# Antibody Fv substitutions against the 10 kDa chaperonin

The target is the 10 kDa chaperonin.

Target sequence: MNIEPIGERVLITPIIQQSKTAGGIYIPSSAKEERNEGIVAAIGTGNNNTALPINIGDHIIYADCKIEEFTYSNQNYIMLNFKDVIAKITKKT

Starting Fv, numbered sequentially along each chain: VH: EVKLLESGPGLVAPSESLSITCTISGFSLTENDVSWIRQPPGKGLEWLGVIWGDGDTDFNSLFKSRLSITRDNSKSQVFLEMDSLQTDDTAMYYCAKEASSGSILYWGQGTSVTVSS VL: EIVMTQSPKFMSTSIGDRVNITCKATQNVKNDVTWYQQKPGQSPQALIFLADRRFTGVPARFTGSGSGTDFTLTINNVKSEDLADYFCLQTESEEYTFGSGTKLEIK

Here is the predicted structure of the unmutated complex.
């Protein structure tokens, strides 16, 4: 399965967070806060002049922005515009 | 589009040095990490080392005394140097790009190096 | 050094079967495991990264699972084009280590 973003869109997968304690006790809903981070799954190719400075597999931070969330083949995705990507998180920073 | 292409000497005499060039496109060497990997014929993969975006290097401890990894950012090239080659250094040599999440996802086609008299 | 123990070394299977290939790490490597496919005469190609994420263009019949020390690559509905060597790699430590590889043959 290949999702190909159109234009300057970027497809990411969210980073999954643990929501339960070791004893099986529920975690309050406040612990479900997600940071605006994800792993790049696909990058748009719609504009010939656009060489986006990110690649598949990069760990990114994005701004508070309008995003499109969806599930496809039992995986959660987020589609956003590259303009809202703030930074790459690198292994050796 | 991310691309990596290795270029090496093909044949090297025992006790001589190896120099391989990796030419890259589609990413910046100062913002990305490049690893070197080799594969002896019919055998598995051996990670040799990495040059990080900041220019620092780390090496497989088994090869560290014989290896040097350098780069020329203006030419988009990474260089592997290996000293004192023996016949068991015969292998396919690859350069590869690491994603910022820490996974090696893009590989060059490899260059074959034979160490023989 | 973190050792990645990969099994089996060899597997012969039939089209349509389900295949499991495992890697066990001697230390916790979190989810920093990548699986590769190497078809005869080709360079390795990424299949699964961060333990369970499919790389671009990889068919959904390839899945990855595990965390910590135990990792599995699963091939559902094996096809003839799956004839290849398969390797795992850990990149959690500063010295990266590959598994020894699994040769998959199709009957």
């Amino acid at each position: 399965m290949n999702i190909e973003p159109i234009g300057e869109r970027v497809l990411i997968t969210p980073i999954i967070q643990q929501s339960k304690t070791a004893g099986g006790i529920y975690i309050p809903s406040s612990a479900k806060e997600e940071r605006n981070e994800g792993i790049v799954a696909a990058i748009g190719t719609g504009n010939n002049n656009t060489a986006l400075p990110i690649n598949i597999g990069d760990h990114i931070i994005y701004a508070d922005c309008k995003i499109e969330e969806f599930t496809y083949s039992n995986q959660n995705y987020i589609m956003l515009n590259f303009k809202d990507v703030i930074a790459k998180i690198t292994k050796k920073t | 589009e991310v691309k990596l292409l290795e270029s090496g000497p093909g044949l090297v005499a025992p006790s001589e040095s190896l120099s391989i060039t990796c030419t890259i496109s589609g990413f910046s060497l100062t913002e990305n990490d490049v690893s070197w990997i080799r594969q002896p014929p019919g055998k598995g993969l051996e990670w040799l080392g990495v040059i990080w975006g900041d220019g620092d290097t780390d090496f497989n401890s088994l090869f560290k005394s014989r290896l040097s990894i350098t780069r020329d950012n203006s030419k988009s090239q990474v260089f592997l140097e290996m000293d004192s080659l023996q016949t068991d250094d015969t292998a396919m040599y690859y350069c590869a790009k690491e994603a910022s999440s820490g996974s090696i996802l893009y590989w060059g086609q490899g260059t074959s190096v034979t160490v023989s008299s | 050094e973190i050792v990645m123990t990969q099994s089996p070394k060899f597997m012969s299977t039939s089209i349509g079967d389900r295949v499991n290939i495992t890697c066990k790490a001697t230390q916790n490597v979190k989810n920093d495991v990548t699986w590769y496919q190497q078809k005869p005469g080709q360079s390795p190609q990424a299949l699964i990264f961060l333990a369970d994420r499919r790389f671009t263009g990889v068919p959904a019949r390839f899945t990855g699972s595990g965390s910590g020390t135990d990792f599995t690559l699963t091939i559902n509905n094996v096809k003839s084009e799956d004839l290849a060597d398969y390797f795992c790699l850990q990149t959690e430590s500063e010295e990266y280590t590959f598994g020894s590889g699994t040769k998959l043959e199709i009957k």

Every structure here is predicted, and every binding outcome is inferred from those structures rather than measured.

## Candidate 1

With heavy-chain A99K and S100N, the modelled interaction gets much weaker, so the starting design remains the incumbent. In its CDR-H3, A99 rests against target G57, while S100 hydrogen-bonds with target D58, H59, I89 and K91. The candidate cannot be placed reliably on the target, perhaps because the larger side chains crowd this loop.

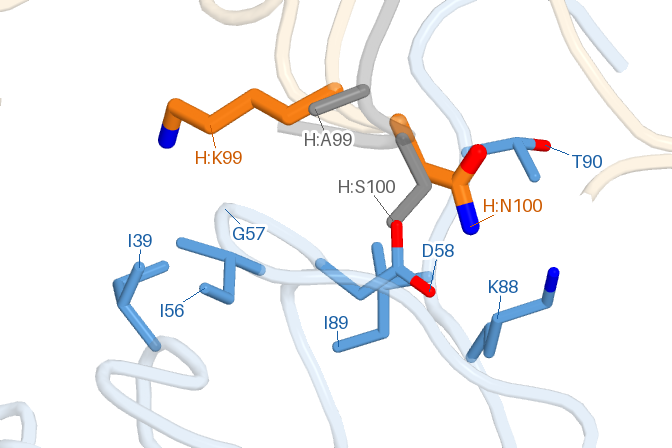
Heavy-chain A99K and S100N (old side chains gray, new orange) with target I39, G57, D58 and K88 (blue). Throughout, dashed lines are the polar contacts of just the one model drawn; the text goes by what most predictions agree on, which may be fewer bonds.

## Candidate 2

Heavy-chain D58N with light-chain T56I and E94A is expected to help, and becomes the incumbent. In CDR-L2, position 56 moves from target I56 to target I3, a suitable nonpolar partner for isoleucine. The other two sites make no lasting contact before or after, but shed negative charges. Elsewhere, light-chain D32 gains a salt bridge to target K91. The individual contributions cannot be separated.

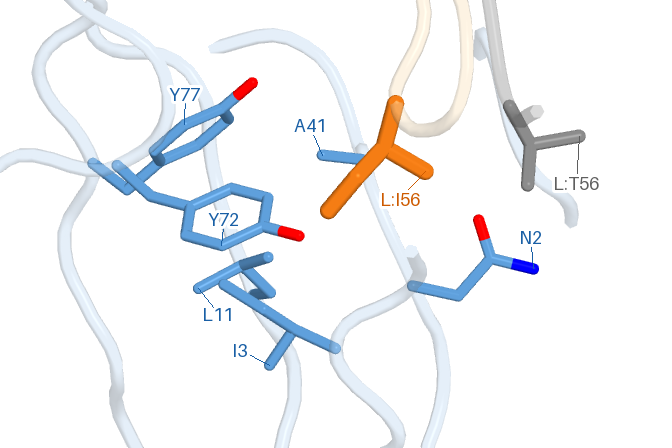
Light-chain T56I, with the old binder overlaid on the new pose, beside target N2, I3, A41 and Y77.

## Candidate 3

Heavy-chain A99Y, S101T and Y106N are predicted to weaken binding greatly and are dropped. Within CDR-H3, Y99 still meets target G57, but T101 exchanges serine's hydrogen bonds to that residue for packing against target I39 and H59. Position 106 loses a glancing contact. Added bulk may shift the loop along the target backbone.

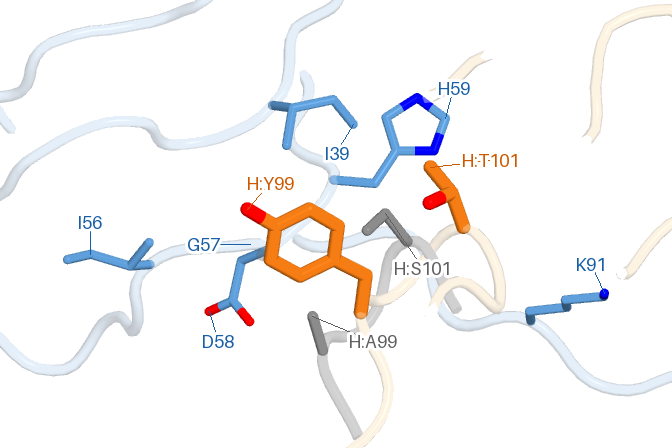
Heavy-chain A99Y and S101T with target I39, G57 and H59.

## Candidate 4

The Fv carrying heavy-chain S100Y and light-chain Y96F is predicted to bind more weakly, and the incumbent stays. Y100 contacts target I39, G57 and H59, abandoning serine's network around target D58 and I89; the ring probably cannot fit there. In CDR-L3, F96 loses a faint contact with target K91.

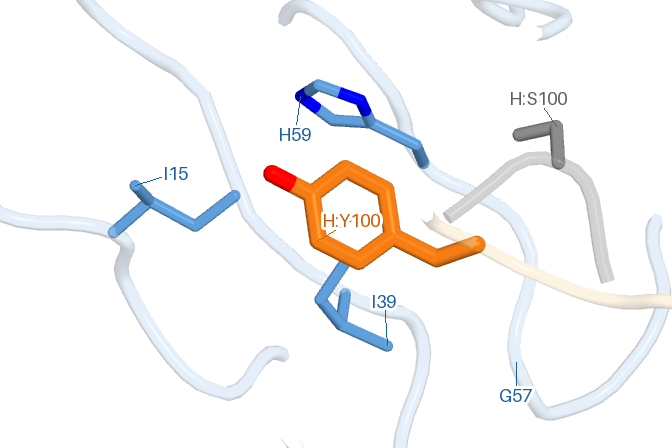
Heavy-chain S100Y, with the old binder overlaid on the new pose, beside target I15, I39, G57 and H59.

## Candidate 5

Heavy-chain E31Q with light-chain K30E and D32Y leaves the modelled interaction about the same and is not adopted. Heavy-chain position 31 bonds to target K88 through its backbone, which glutamine preserves. In CDR-L1, position 30 stays unengaged, and Y32 replaces a salt bridge to target K91 with packing, possibly an even trade.

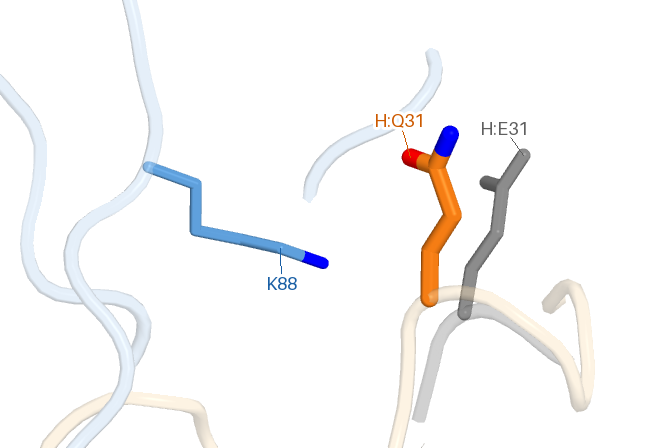
Heavy-chain E31Q with target K88.

## Candidate 6

When heavy-chain E98G accompanies light-chain D32Y, the modelled interaction gets stronger, giving a new incumbent. Y32 again swaps the salt bridge for packing against target K91, and heavy-chain N58 gains a hydrogen bond to the backbone of target T93. Position 98 has no stable contact either way. Since D32Y also appears in the neutral candidate 5, glycine may contribute by relaxing CDR-H3, though neither substitution is tested alone.

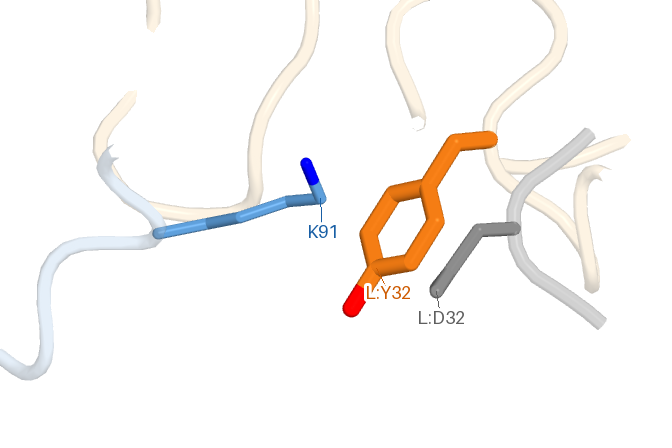
Light-chain D32Y with target K91.

## Candidate 7

Heavy-chain N32E and light-chain T91W are expected to hurt badly, so neither is kept. Previously marginal, CDR-H1 position 32 now hydrogen-bonds to target N55 and pairs with K88, but sits close to the like charge of target D58. In CDR-L3, W91 keeps its backbone bond to target K91 and adds packing. Repulsion or bulk may outweigh these gains, and heavy-chain E31 and K97 both lose contacts.

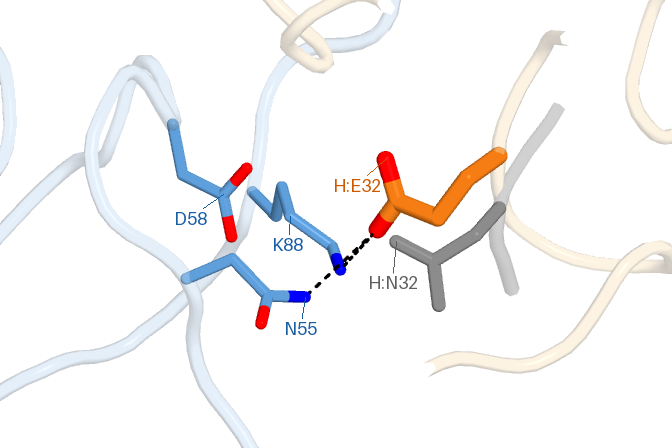
Heavy-chain N32E with target N55, D58 and K88.

## Candidate 8

Predicted binding falls sharply with heavy-chain K97N, S100N and S101W, and the incumbent holds. The original CDR-H3 residues lie against target N55 and hydrogen-bond along target G57 to H59. No dependable pose emerges for their replacements, suggesting that this close approach needs the small serines.

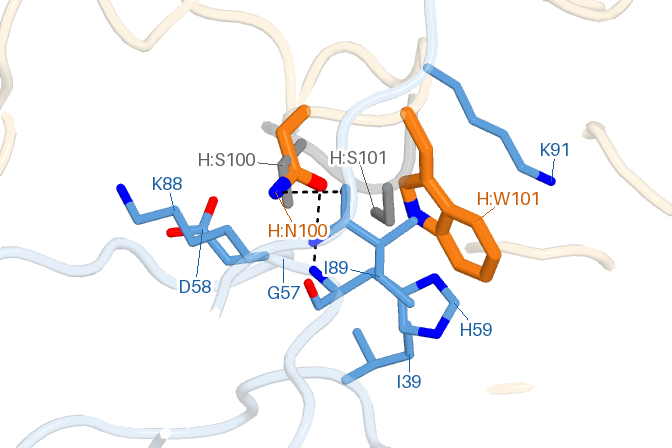
Heavy-chain S100N and S101W with target G57, D58, H59 and K88.

## Candidate 9

Heavy-chain F27Q and D54L make the modelled interaction weaker and are set aside. In CDR-H1, Q27 turns a slight touch on target N55 into a hydrogen bond. In CDR-H2, however, leucine cannot maintain aspartate's salt bridge to target K92, a plausible cost alongside hydrogen bonds lost by heavy-chain E31 and N58.

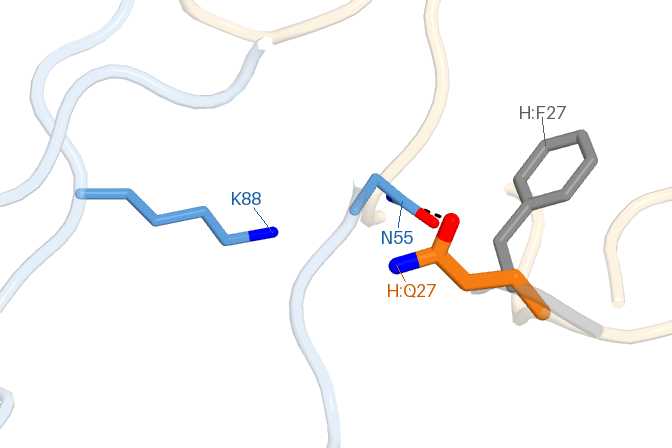
Heavy-chain F27Q with target N55 and K88.

## Candidate 10

Light-chain Y32H and S93N are expected to hurt, leaving the incumbent in place. H32 still lies against target K91, and N93, like serine, only grazes target T93. Histidine's smaller ring may cover the lysine less well, but contacts elsewhere are both gained and lost and offer no clear explanation.

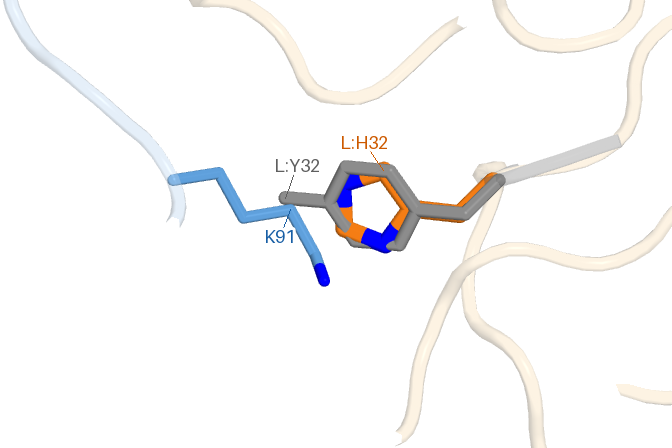
Light-chain Y32H with target K91.

## Candidate 11

Combining heavy-chain D56Y with light-chain Y32D gives far weaker predicted binding, and both are discarded. CDR-H2 position 56 loses its packing and salt bridge with target K92, while D32 returns from packing to charge pairing with target K91. As in candidate 9, removing an acidic partner of target K92 may be costly, although the reversion could contribute.

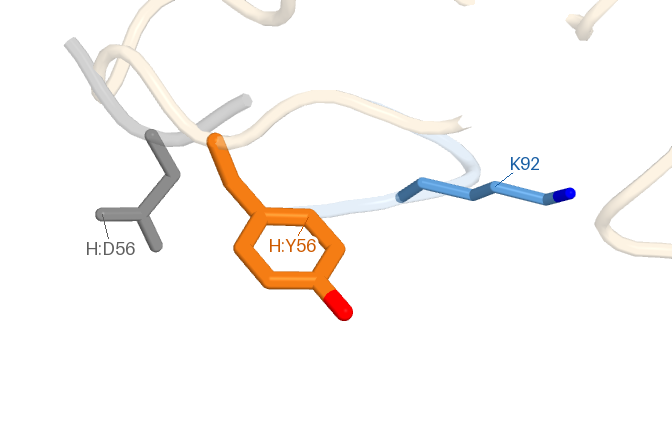
Heavy-chain D56Y with target K92.

## Candidate 12

With light-chain R53I and F55L, the Fv is predicted to bind more tightly and takes over as incumbent. In CDR-L2, I53 gives up arginine's hydrogen bond to target T13 but stays against nonpolar target I39. L55 only brushes target I56, where phenylalanine packed and heavy-chain L105 now settles. Light-chain R54 gains hydrogen bonds to target S73 and Q75, so the smaller neighbors may let the loop seat better.

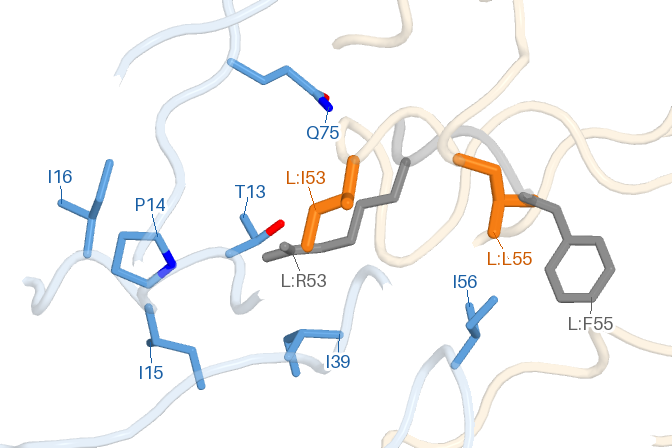
Light-chain R53I and F55L with target T13, I39, I56 and Q75.

## Candidate 13

The modelled interaction for light-chain R54Q and I56W gets weaker, so the incumbent stands. W56 reaches further across the target than isoleucine, taking in I3, L11 and A42. Q54, however, loses arginine's hydrogen bonds to target S73 and Q75. The wider packing apparently fails to compensate, or itself displaces the loop.

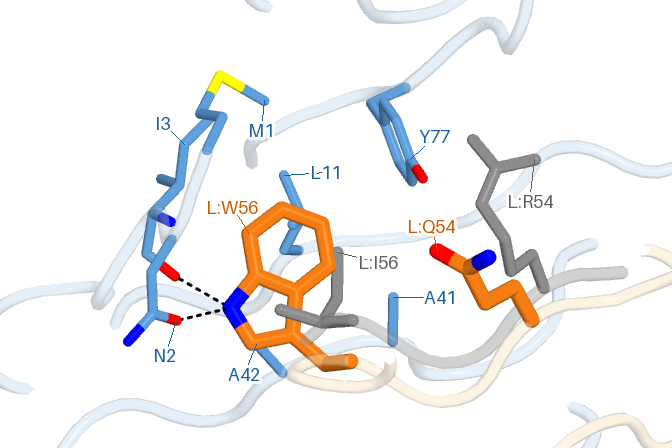
Light-chain R54Q and I56W with target N2, I3, L11, A42 and Y77.

## Candidate 14

Light-chain F49L, L50F and A94K are expected to hurt and go no further. Framework position 49 keeps target I39 but releases G57, while F50 spreads from target I39 onto I15 and H59. K94 loses alanine's slight contact with target T93, and heavy-chain N58 loses its hydrogen bonds there. These losses may outweigh the extra aromatic packing.

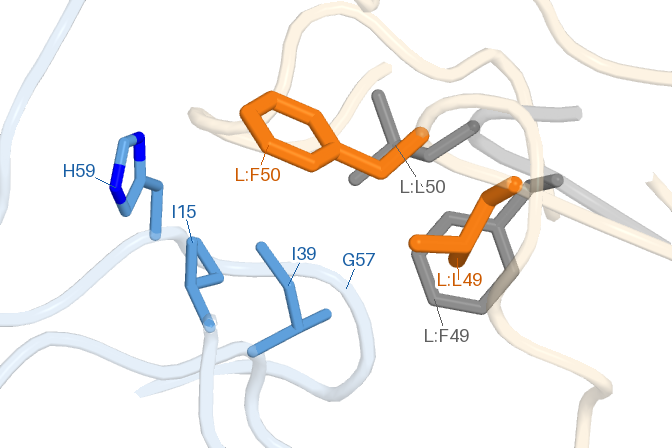
Light-chain F49L and L50F with target I15, I39, G57 and H59.

## Candidate 15

Heavy-chain D56E plus light-chain E92P is predicted to bind much more weakly and is rejected. E56 retains the salt bridge to target K92 but not the packing. In CDR-L3, P92 loses both glutamate's salt bridge and its backbone hydrogen bond to target K91. Proline is uncharged and constrains the backbone, making it a plausible but unproven cause.

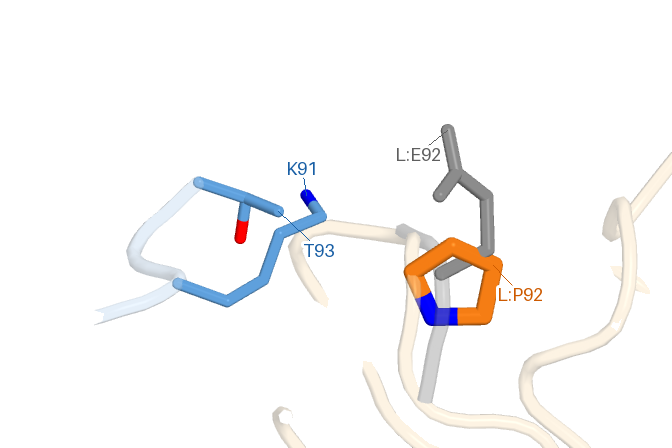
Light-chain E92P with target K91 and T93.

## Candidate 16

Heavy-chain S100D and light-chain I53W weaken the modelled interaction severely, and the incumbent is retained. D100 gains a salt bridge to target K88 but forfeits serine's hydrogen bonds and approaches target D58, probably incurring repulsion as in candidate 7. Meanwhile, position 53 shifts from target I39 to T13.

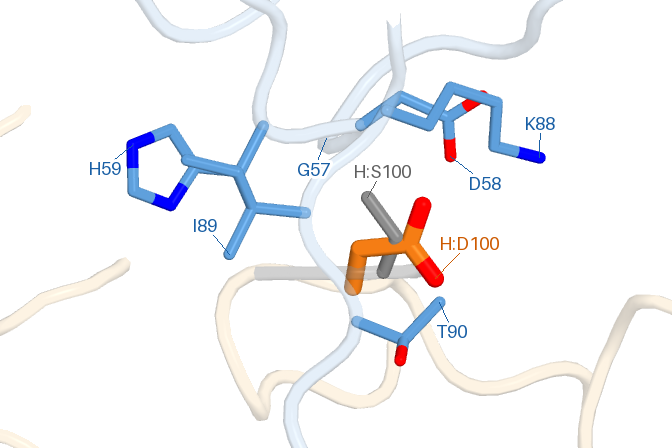
Heavy-chain S100D with target D58, K88, I89 and T90.

## Final design

Candidate 12 is the best overall and is predicted to bind far more tightly than the starting Fv. It carries heavy-chain D58N and E98G with light-chain D32Y, R53I, F55L, T56I and E94A.

Final sequence: VH: EVKLLESGPGLVAPSESLSITCTISGFSLTENDVSWIRQPPGKGLEWLGVIWGDGDTNFNSLFKSRLSITRDNSKSQVFLEMDSLQTDDTAMYYCAKGASSGSILYWGQGTSVTVSS VL: EIVMTQSPKFMSTSIGDRVNITCKATQNVKNYVTWYQQKPGQSPQALIFLADIRLIGVPARFTGSGSGTDFTLTINNVKSEDLADYFCLQTESAEYTFGSGTKLEIK

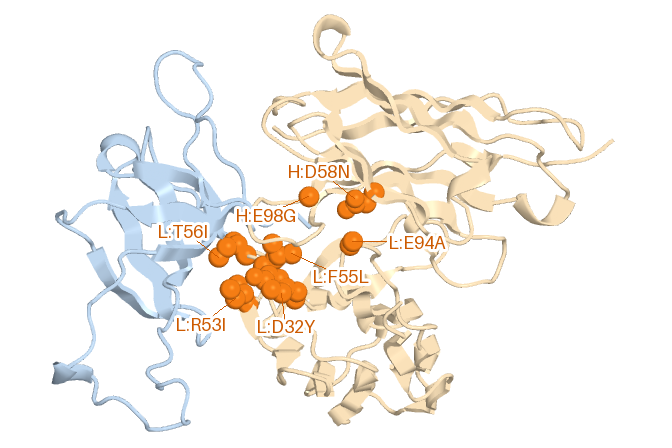
The final complex, with the target pale blue, the binder pale orange and side chains that differ from the start as orange spheres.

## What the target wants from a binder

Because substitutions come in groups, preferences at single positions remain inferences. In CDR-H3, the predictions favor small residues: heavy-chain A99 against target G57, with S100 and S101 hydrogen-bonding to the target backbone. Every candidate altering these positions is expected to hurt.

Near the target's C-terminus, the models favor acidic partners for the lysines. Heavy-chain D54 and D56 pair with target K92, and light-chain E92 pairs with target K91, which also accepts the ring of light-chain Y32. The neutral, polar heavy-chain N58 bonds to target T93.

Around CDR-L2, they favor nonpolar packing, with light-chain F49, L50 and I53 on target I39, and light-chain I56 against target A41 and Y77. Light-chain R54 supplies hydrogen bonds between these patches.

The predictions argue against bulk at heavy-chain 99 to 101, acidic side chains near target D58, removal of the acids facing target K92, and proline at light-chain 92. Larger aromatics in CDR-L2 also accompany weaker modelled binding, even when they touch more of the target.